# Swapping side chains on a minibinder for an HD domain protein

The target is an HD domain-containing protein from Paracholeplasma.

Target sequence: MINQIETFLIRQFEDDSHRLKHIYGVRSVAVELAQIHHANVYEVEVASLLHDVMKNASYEAQLDMIKDPVVIDYFKDVPVAYHAAAGYYYAKDNLGITNPTILEAIFYHMWGKIDMSLETMIVCVSDFCEPNRIYPKAKEIYKLAKVDIELAFIEAIGSTIDYLRKHGVEPFKDQLKIYEYYTKKKGLV

Starting minibinder: MSLLDAIDRAVRRARTAEEVSRLYNLLDGALDRVMDDRGEDFDLPAYYRLMRRIREKHARLRR

The two are predicted to dock like this:
Amino acid sequence: MINQIETFLIRQFEDDSHRLKHIYGVRSVAVELAQIHHANVYEVEVASLLHDVMKNASYEAQLDMIKDPVVIDYFKDVPVAYHAAAGYYYAKDNLGITNPTILEAIFYHMWGKIDMSLETMIVCVSDFCEPNRIYPKAKEIYKLAKVDIELAFIEAIGSTIDYLRKHGVEPFKDQLKIYEYYTKKKGLV
Amino acid sequence: MSLLDAIDRAVRRARTAEEVSRLYNLLDGALDRVMDDRGEDFDLPAYYRLMRRIREKHARLRR
Repeated sequence: MINQIETFLIRQFEDDSHRLKHIYGVRSVAVELAQIHHANVYEVEVASLLHDVMKNASYEAQLDMIKDPVVIDYFKDVPVAYHAAAGYYYAKDNLGITNPTILEAIFYHMWGKIDMSLETMIVCVSDFCEPNRIYPKAKEIYKLAKVDIELAFIEAIGSTIDYLRKHGVEPFKDQLKIYEYYTKKKGLV
Repeated sequence: MSLLDAIDRAVRRARTAEEVSRLYNLLDGALDRVMDDRGEDFDLPAYYRLMRRIREKHARLRR
């Protein structure tokens, strides 16, 4: 499975080395964090390799992969999420992946979900803090993730919310709900 | 004329769903670089308005 996925990614992103480096950076951090936090290493490795599989697909190809008009309508005001939804259906329908934890981590890799698996949380945090991210917050969150994965997740999603609002964009409703849920769960509010 | 204004003009002139789809990818690539660097000069509200316009035109052309 892993070798098959890697062969596909090299072909899919042969003209986008930046994206391929990012995907491999996410895989590297996710595997490390899974070992530290006793999560399923295979599941995070597969999900991290596939999390952006539909990223450079055309908008039309992303919509064709999703097909479900309920999902398409749900994300109509945050179309950056379409690659995650399309990646889920690609993994399920084209690669025959049935593992629900892998599929969850792909679909929800951008900002997680309420009561997500540890593996999904690791993929979310790894996406934010992988070594090719050049901003200082990524390095801070990487160090935190090795000791407290939930706090690292809260800090990552909170940083994204702050950035969007600073630049005049209200975050998608799910980002806000998930942030509020986890800050309460952690006892920070 | 900004990059977002240039893309907006190209979307208005596009005649096919495929053309609009390629313009989406240009716009998405620009955002990726801004987010990677936490850029301060990118007009995020204009980006989201243009993405909405792209979605609407694509749906109309694809029908």

All structures and binding effects described here are predicted by computation, and none has been measured in a laboratory.

## Helix 2 and the loop that follows it

The first candidate makes two swaps in the binder, E18K and R38F, and computed binding is essentially unchanged. Position 18, on helix 2, only grazes target E60 with either charge. In the loop, F38 gives up the arginine's hydrogen bonds to target S159 but still lies against target F128, Y135 and Y163, which suggests that covering this aromatic patch matters more than those bonds. The starting design remains the reference, the best design so far, on which each new candidate is built.

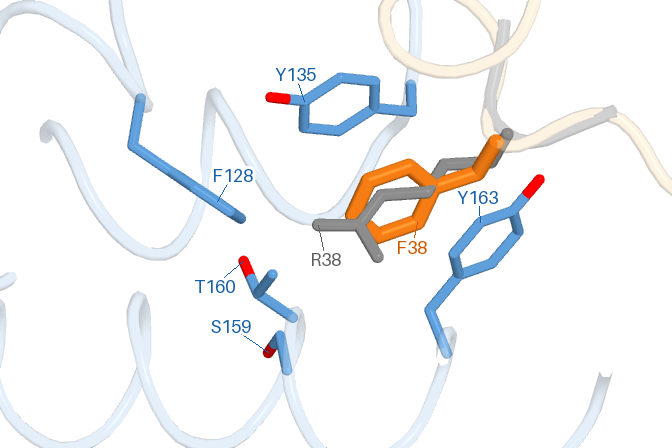
R38F beside target F128, Y135, S159 and Y163, with the old side chain in gray, the new one in orange and target residues in blue. In every panel, a dashed line is a polar contact in that particular model; the description keeps to bonds found in a majority of the models.

With Y24L and R38P, the design is expected to be a much weaker binder. No reliable bound structure emerges, so only the old contacts offer clues. Leucine cannot make the hydrogen bond from Y24, on helix 2, to the backbone of target P79, and proline may distort the loop while covering less of the aromatic patch. Neither swap is kept.

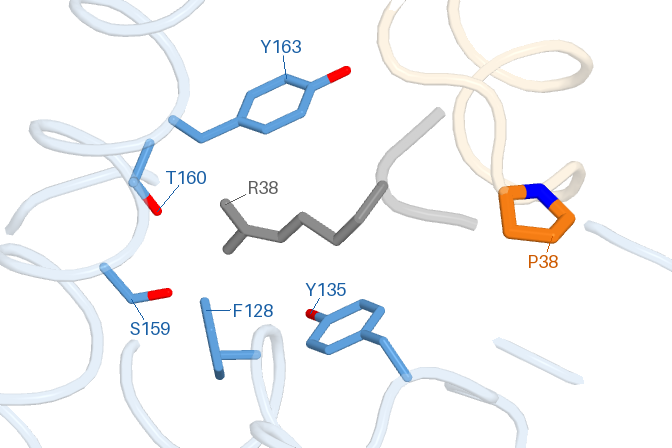
R38P laid onto the earlier design's pose, near target F128, Y135 and Y163.

Next come L31F on helix 2 and L44I on helix 3, and the predicted effect is positive. L31 hardly reaches target V80, whereas the larger phenylalanine rests against it. I44 keeps the leucine's partners, target Y163, H167 and V169. Better hydrophobic packing is a plausible cause, though the credit cannot be divided between the swaps. This candidate becomes the reference.

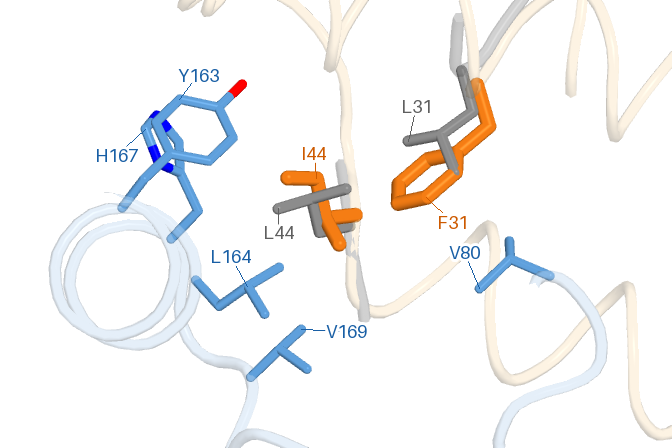
L44I and L31F with target V80, Y163, H167 and V169.

## The loop's flanks and the binder's tail

Pairing E40V with P45H makes the modelled interaction weaker. In the loop, E40 forms a salt bridge with target K166 and a hydrogen bond with target H167, and nonpolar valine can make neither. Early in helix 3, P45 sits against target G168 and V169, while histidine retains only the latter contact. The reference stands.

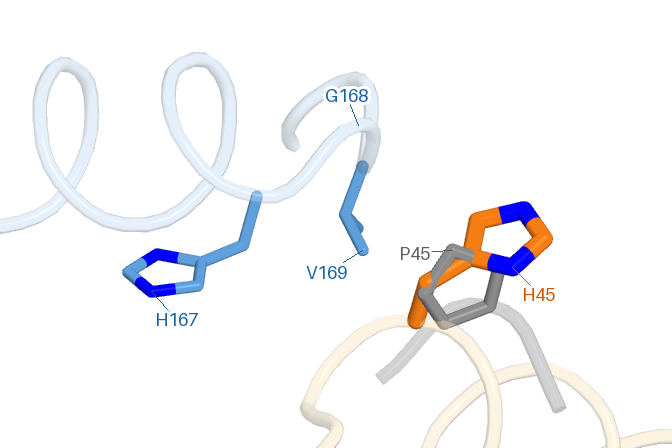
P45H next to target H167, G168 and V169.

When D36E, E40Y, P45E and M51L arrive together, computed binding goes down sharply. E36 finds target H18 but loses the salt bridge to target R133, Y40 has no lasting partner, and E45 only skims the surface that proline covered. L51 meets target P79 as methionine did. Losing two salt bridges and the proline's packing probably outweighs the new contacts, and all four swaps are dropped.

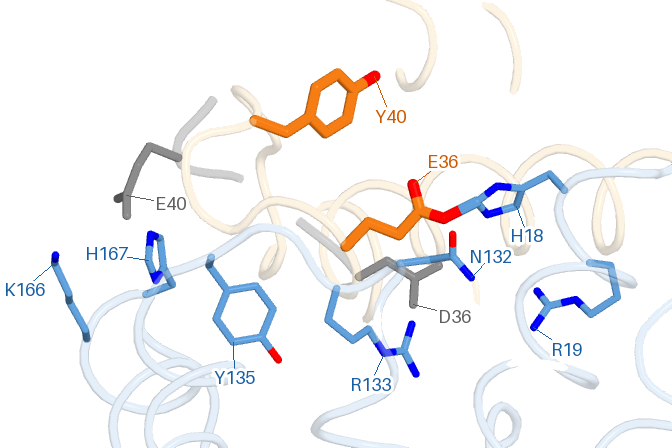
D36E and E40Y among target H18, R133, K166 and H167.

The candidate carrying Y48D and R62Y is expected to be a weaker binder. On helix 3, the short, charged D48 loses the tyrosine's contact with hydrophobic target V169. In the C-terminal tail, Y62 still touches target E60 and hydrogen-bonds to target D64, but a neutral ring cannot reproduce the arginine's salt bridges to them. The reference is unchanged.

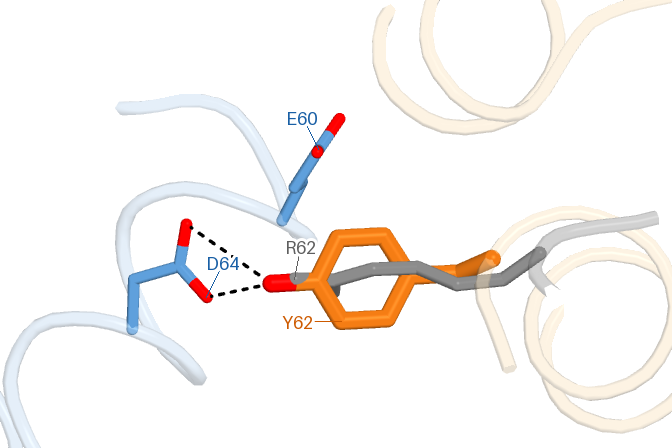
R62Y facing target E60 and D64.

For A17S, D36V and E40D, the modelled interaction gets stronger. The hydroxyl of S17 adds a hydrogen bond to target E60. At the other end of helix 2, V36 replaces the salt bridge to target R133 with packing against that residue, and the shorter D40 preserves the links to target K166 and H167. Any of the three could contribute, and all pass into the new reference.

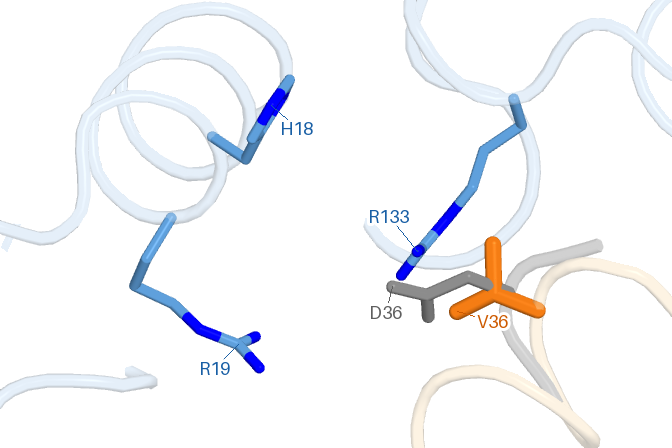
D36V near target H18, R19 and R133.

S17A, V36D, E40D's reversal D40E, and I44L restore four starting residues, with a negative predicted effect. A17 cannot hydrogen-bond to target E60, and E40 here lacks the salt bridge to target K166. Yet D36 gains polar contacts with target H18, R133 and I134, and L44 adds target L164. The contacts alone do not explain the result, a reminder that more of them need not be better. The reference keeps S17, V36, D40 and I44.

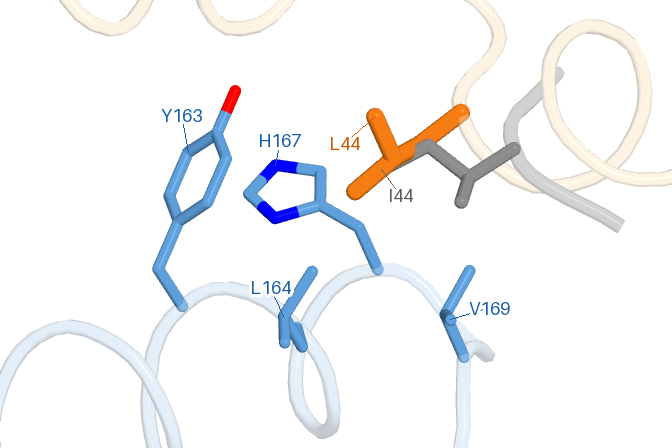
I44L with target Y163, L164, H167 and V169.

Computed binding goes up with V36A and D37S, at the end of helix 2. A36 only brushes target R133 and Y135, and S37 lightly touches target Y135, where D37 had no stable partner. No substantial new contact accounts for the gain. Small, neutral residues may simply fit more easily here, or spare an unpaired charge the cost of shedding water. Both swaps are carried forward.

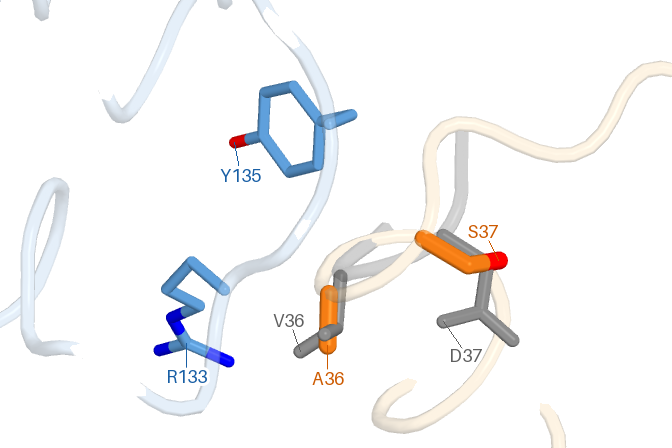
V36A and D37S beside target R133 and Y135.

## The faces of helices 2 and 3

N25K and D32Q, in the middle of helix 2, have a strongly negative predicted effect. D32 forms salt bridges with target R19 and K55, whereas neutral Q32 merely leans on the lysine. K25 hydrogen-bonds to the target backbone at N56, where asparagine used A57. Removing an acid and adding a base near this positive patch is probably a poor electrostatic match, and the candidate is set aside.

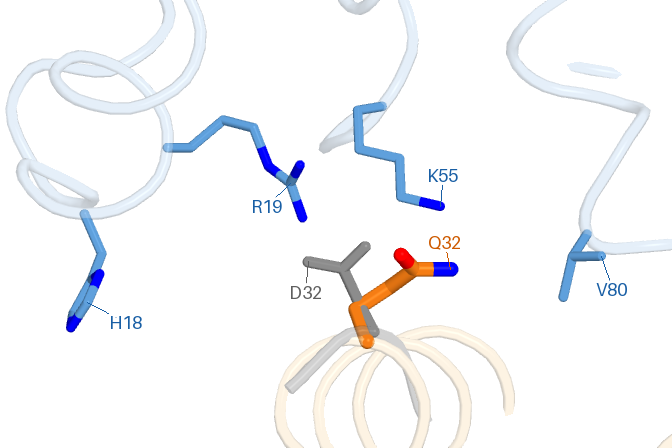
D32Q with target H18, R19, K55 and V80.

Y47F, M51W, R55W and R62N alter helix 3 and the tail, and the modelled interaction gets weaker. The tryptophans do find partners: W51 spans target P79 and V80, and W55 hydrogen-bonds to target Y82. However, the salt bridges from R55 to target D77 and from R62 to target E60 and D64 disappear, as does the faint contact at position 47. Added bulk seems not to repay the lost charge pairing, so the reference holds.

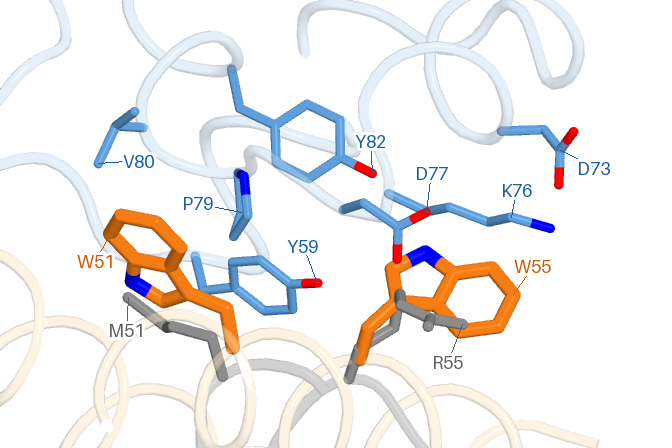
R55W and M51W along target K76, D77, P79, V80 and Y82.

The candidate with D8S, E18A, G39A and R62P is expected to be a stronger binder. P62 lets go of the target, but its neighbor R63 takes over the salt bridges to target E60 and D64. A39 keeps the backbone hydrogen bond to target Y163 and, being less flexible than glycine, may steady the loop. S8 on helix 1 makes no lasting contact, and A18 only grazes target E60. The contacts leave the source of the gain unclear, and all four swaps join the reference.

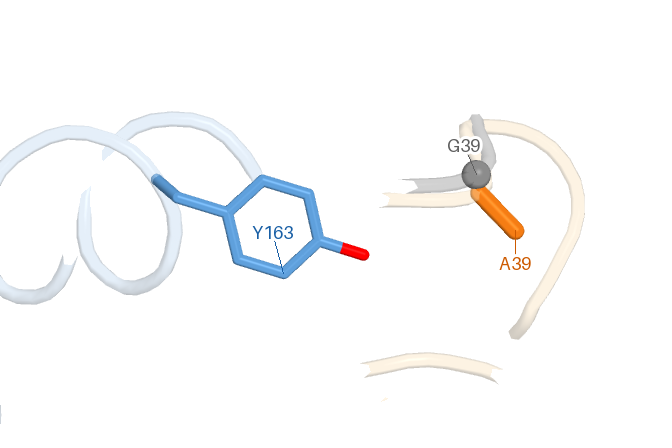
G39A next to target Y163.

## Around target E60 and the aromatic patch

Combining S21Y, M35H, R38M and Y47I sends computed binding far down. The model cannot place this candidate reliably. In the reference, S21 lies just off target S58, Y59 and E60, where tyrosine may not fit. M35 rests on target Y163 and L164, a hydrophobic spot that may suit the more polar histidine poorly, and methionine at 38 is unlikely to keep the arginine's hydrogen bond to target T160. None of these swaps is retained.

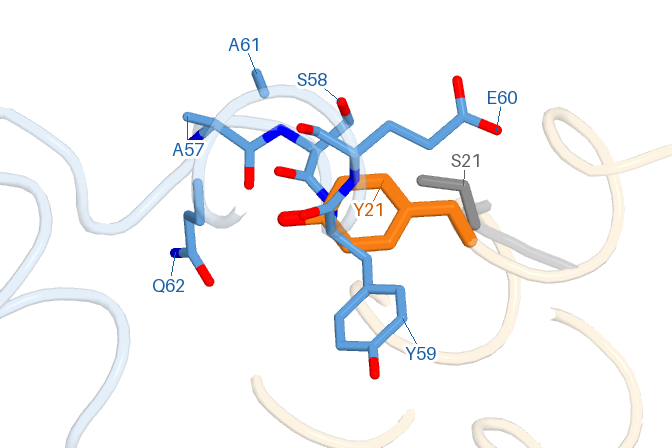
S21Y laid onto the earlier design's pose, near target S58, Y59 and E60.

A36E, I44N, R52S and R55W together make the modelled interaction much weaker. With no trustworthy bound structure, the reasons are tentative. N44 puts a polar amide where isoleucine nestled among target Y163, H167 and V169. W55 removes the charge that paired with target D77, which R52 only just reached, and E36 brings a long acid to a site where alanine fits. The reference stays.

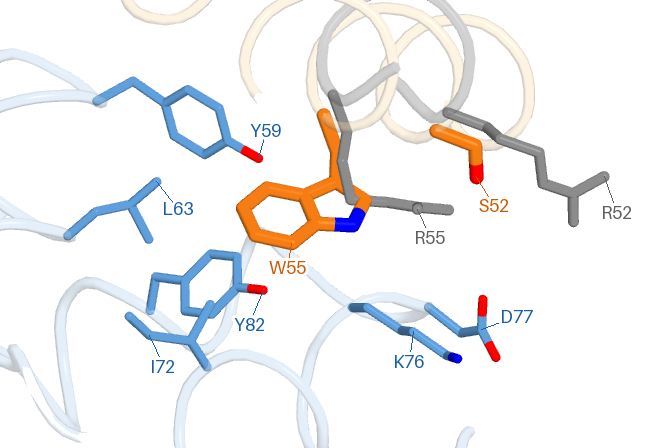
R55W and R52S near target Y59, K76, D77 and Y82.

The predicted effect of S21K with R63D is large and negative. K21 gains a salt bridge to target E60, but S17, Y24 and N25 lose their hydrogen bonds to target E60, P79 and A57, respectively, as if the longer side chain nudged helix 2 out of place. D63 loses the arginine's salt bridges to target E60 and D64, whose charge it now shares. Both swaps are discarded.

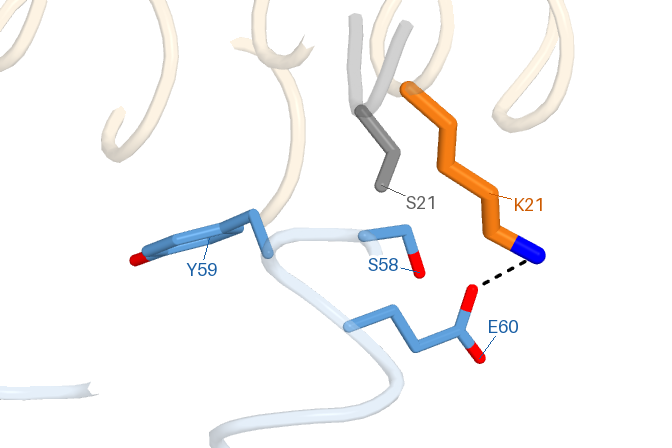
S21K beside target S58, Y59 and E60.

With S37R, R38Q, M51L and H58N, the candidate is expected to be a far weaker binder. Much of the packing survives, and R37 even reaches target I134. Q38 shifts its hydrogen bond from target T160 to S159, N58 loses one to target E60, and binder Y24 and N25 lose bonds to target Q62 and A57. These scattered losses may add up, though they do not clearly explain so large a drop. The swaps are not adopted.

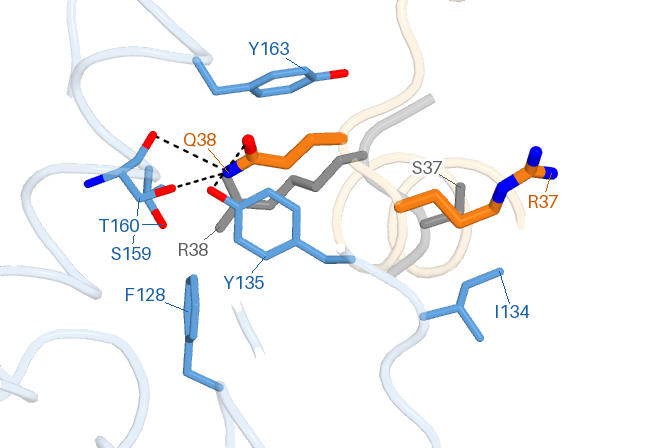
R38Q and S37R among target I134, Y135, S159, T160 and Y163.

## The interface as a whole

The best design is the reference formed by adding D8S, E18A, G39A and R62P. It also carries A17S, L31F, D36A, D37S, E40D and L44I relative to the start, and is expected to be a much stronger binder than that design.

Final minibinder: MSLLDAISRAVRRARTSAEVSRLYNLLDGAFDRVMASRADDFDIPAYYRLMRRIREKHARLPR

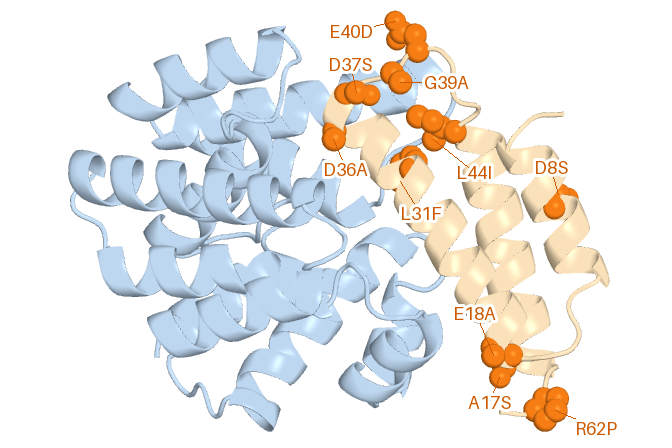
The whole final complex, with the target in pale blue, the binder in pale orange and side chains that differ from the start as orange spheres.

Because the swaps come in groups, lessons about single positions are inferences. The predictions favor hydrophobic side chains against two target surfaces: binder F31 and M51 on target V80 and P79, and binder M35, I44, P45 and Y48 along the target stretch from Y163 to V169. Binder position 38 appears to need a large side chain, such as arginine or phenylalanine, to cover target Y135 and Y163.

Around this packing, they favor complementary polar groups. Binder acids at 28 and 32 face the target's R19 and K55 patch, and an acid at 40 reaches target H167. Binder R55 pairs with target D77, and a tail arginine, at 62 or 63, pairs with target E60 and D64. Binder S17, Y24, N25 and H58 supply further hydrogen bonds.

They also favor small, neutral residues at binder positions 21, 36 and 37. The changes to avoid are bulk at those sites, proline at 38, polar replacements for the hydrophobic contacts, and removing the charges at 32, 40, 55 or the tail without another residue to take over.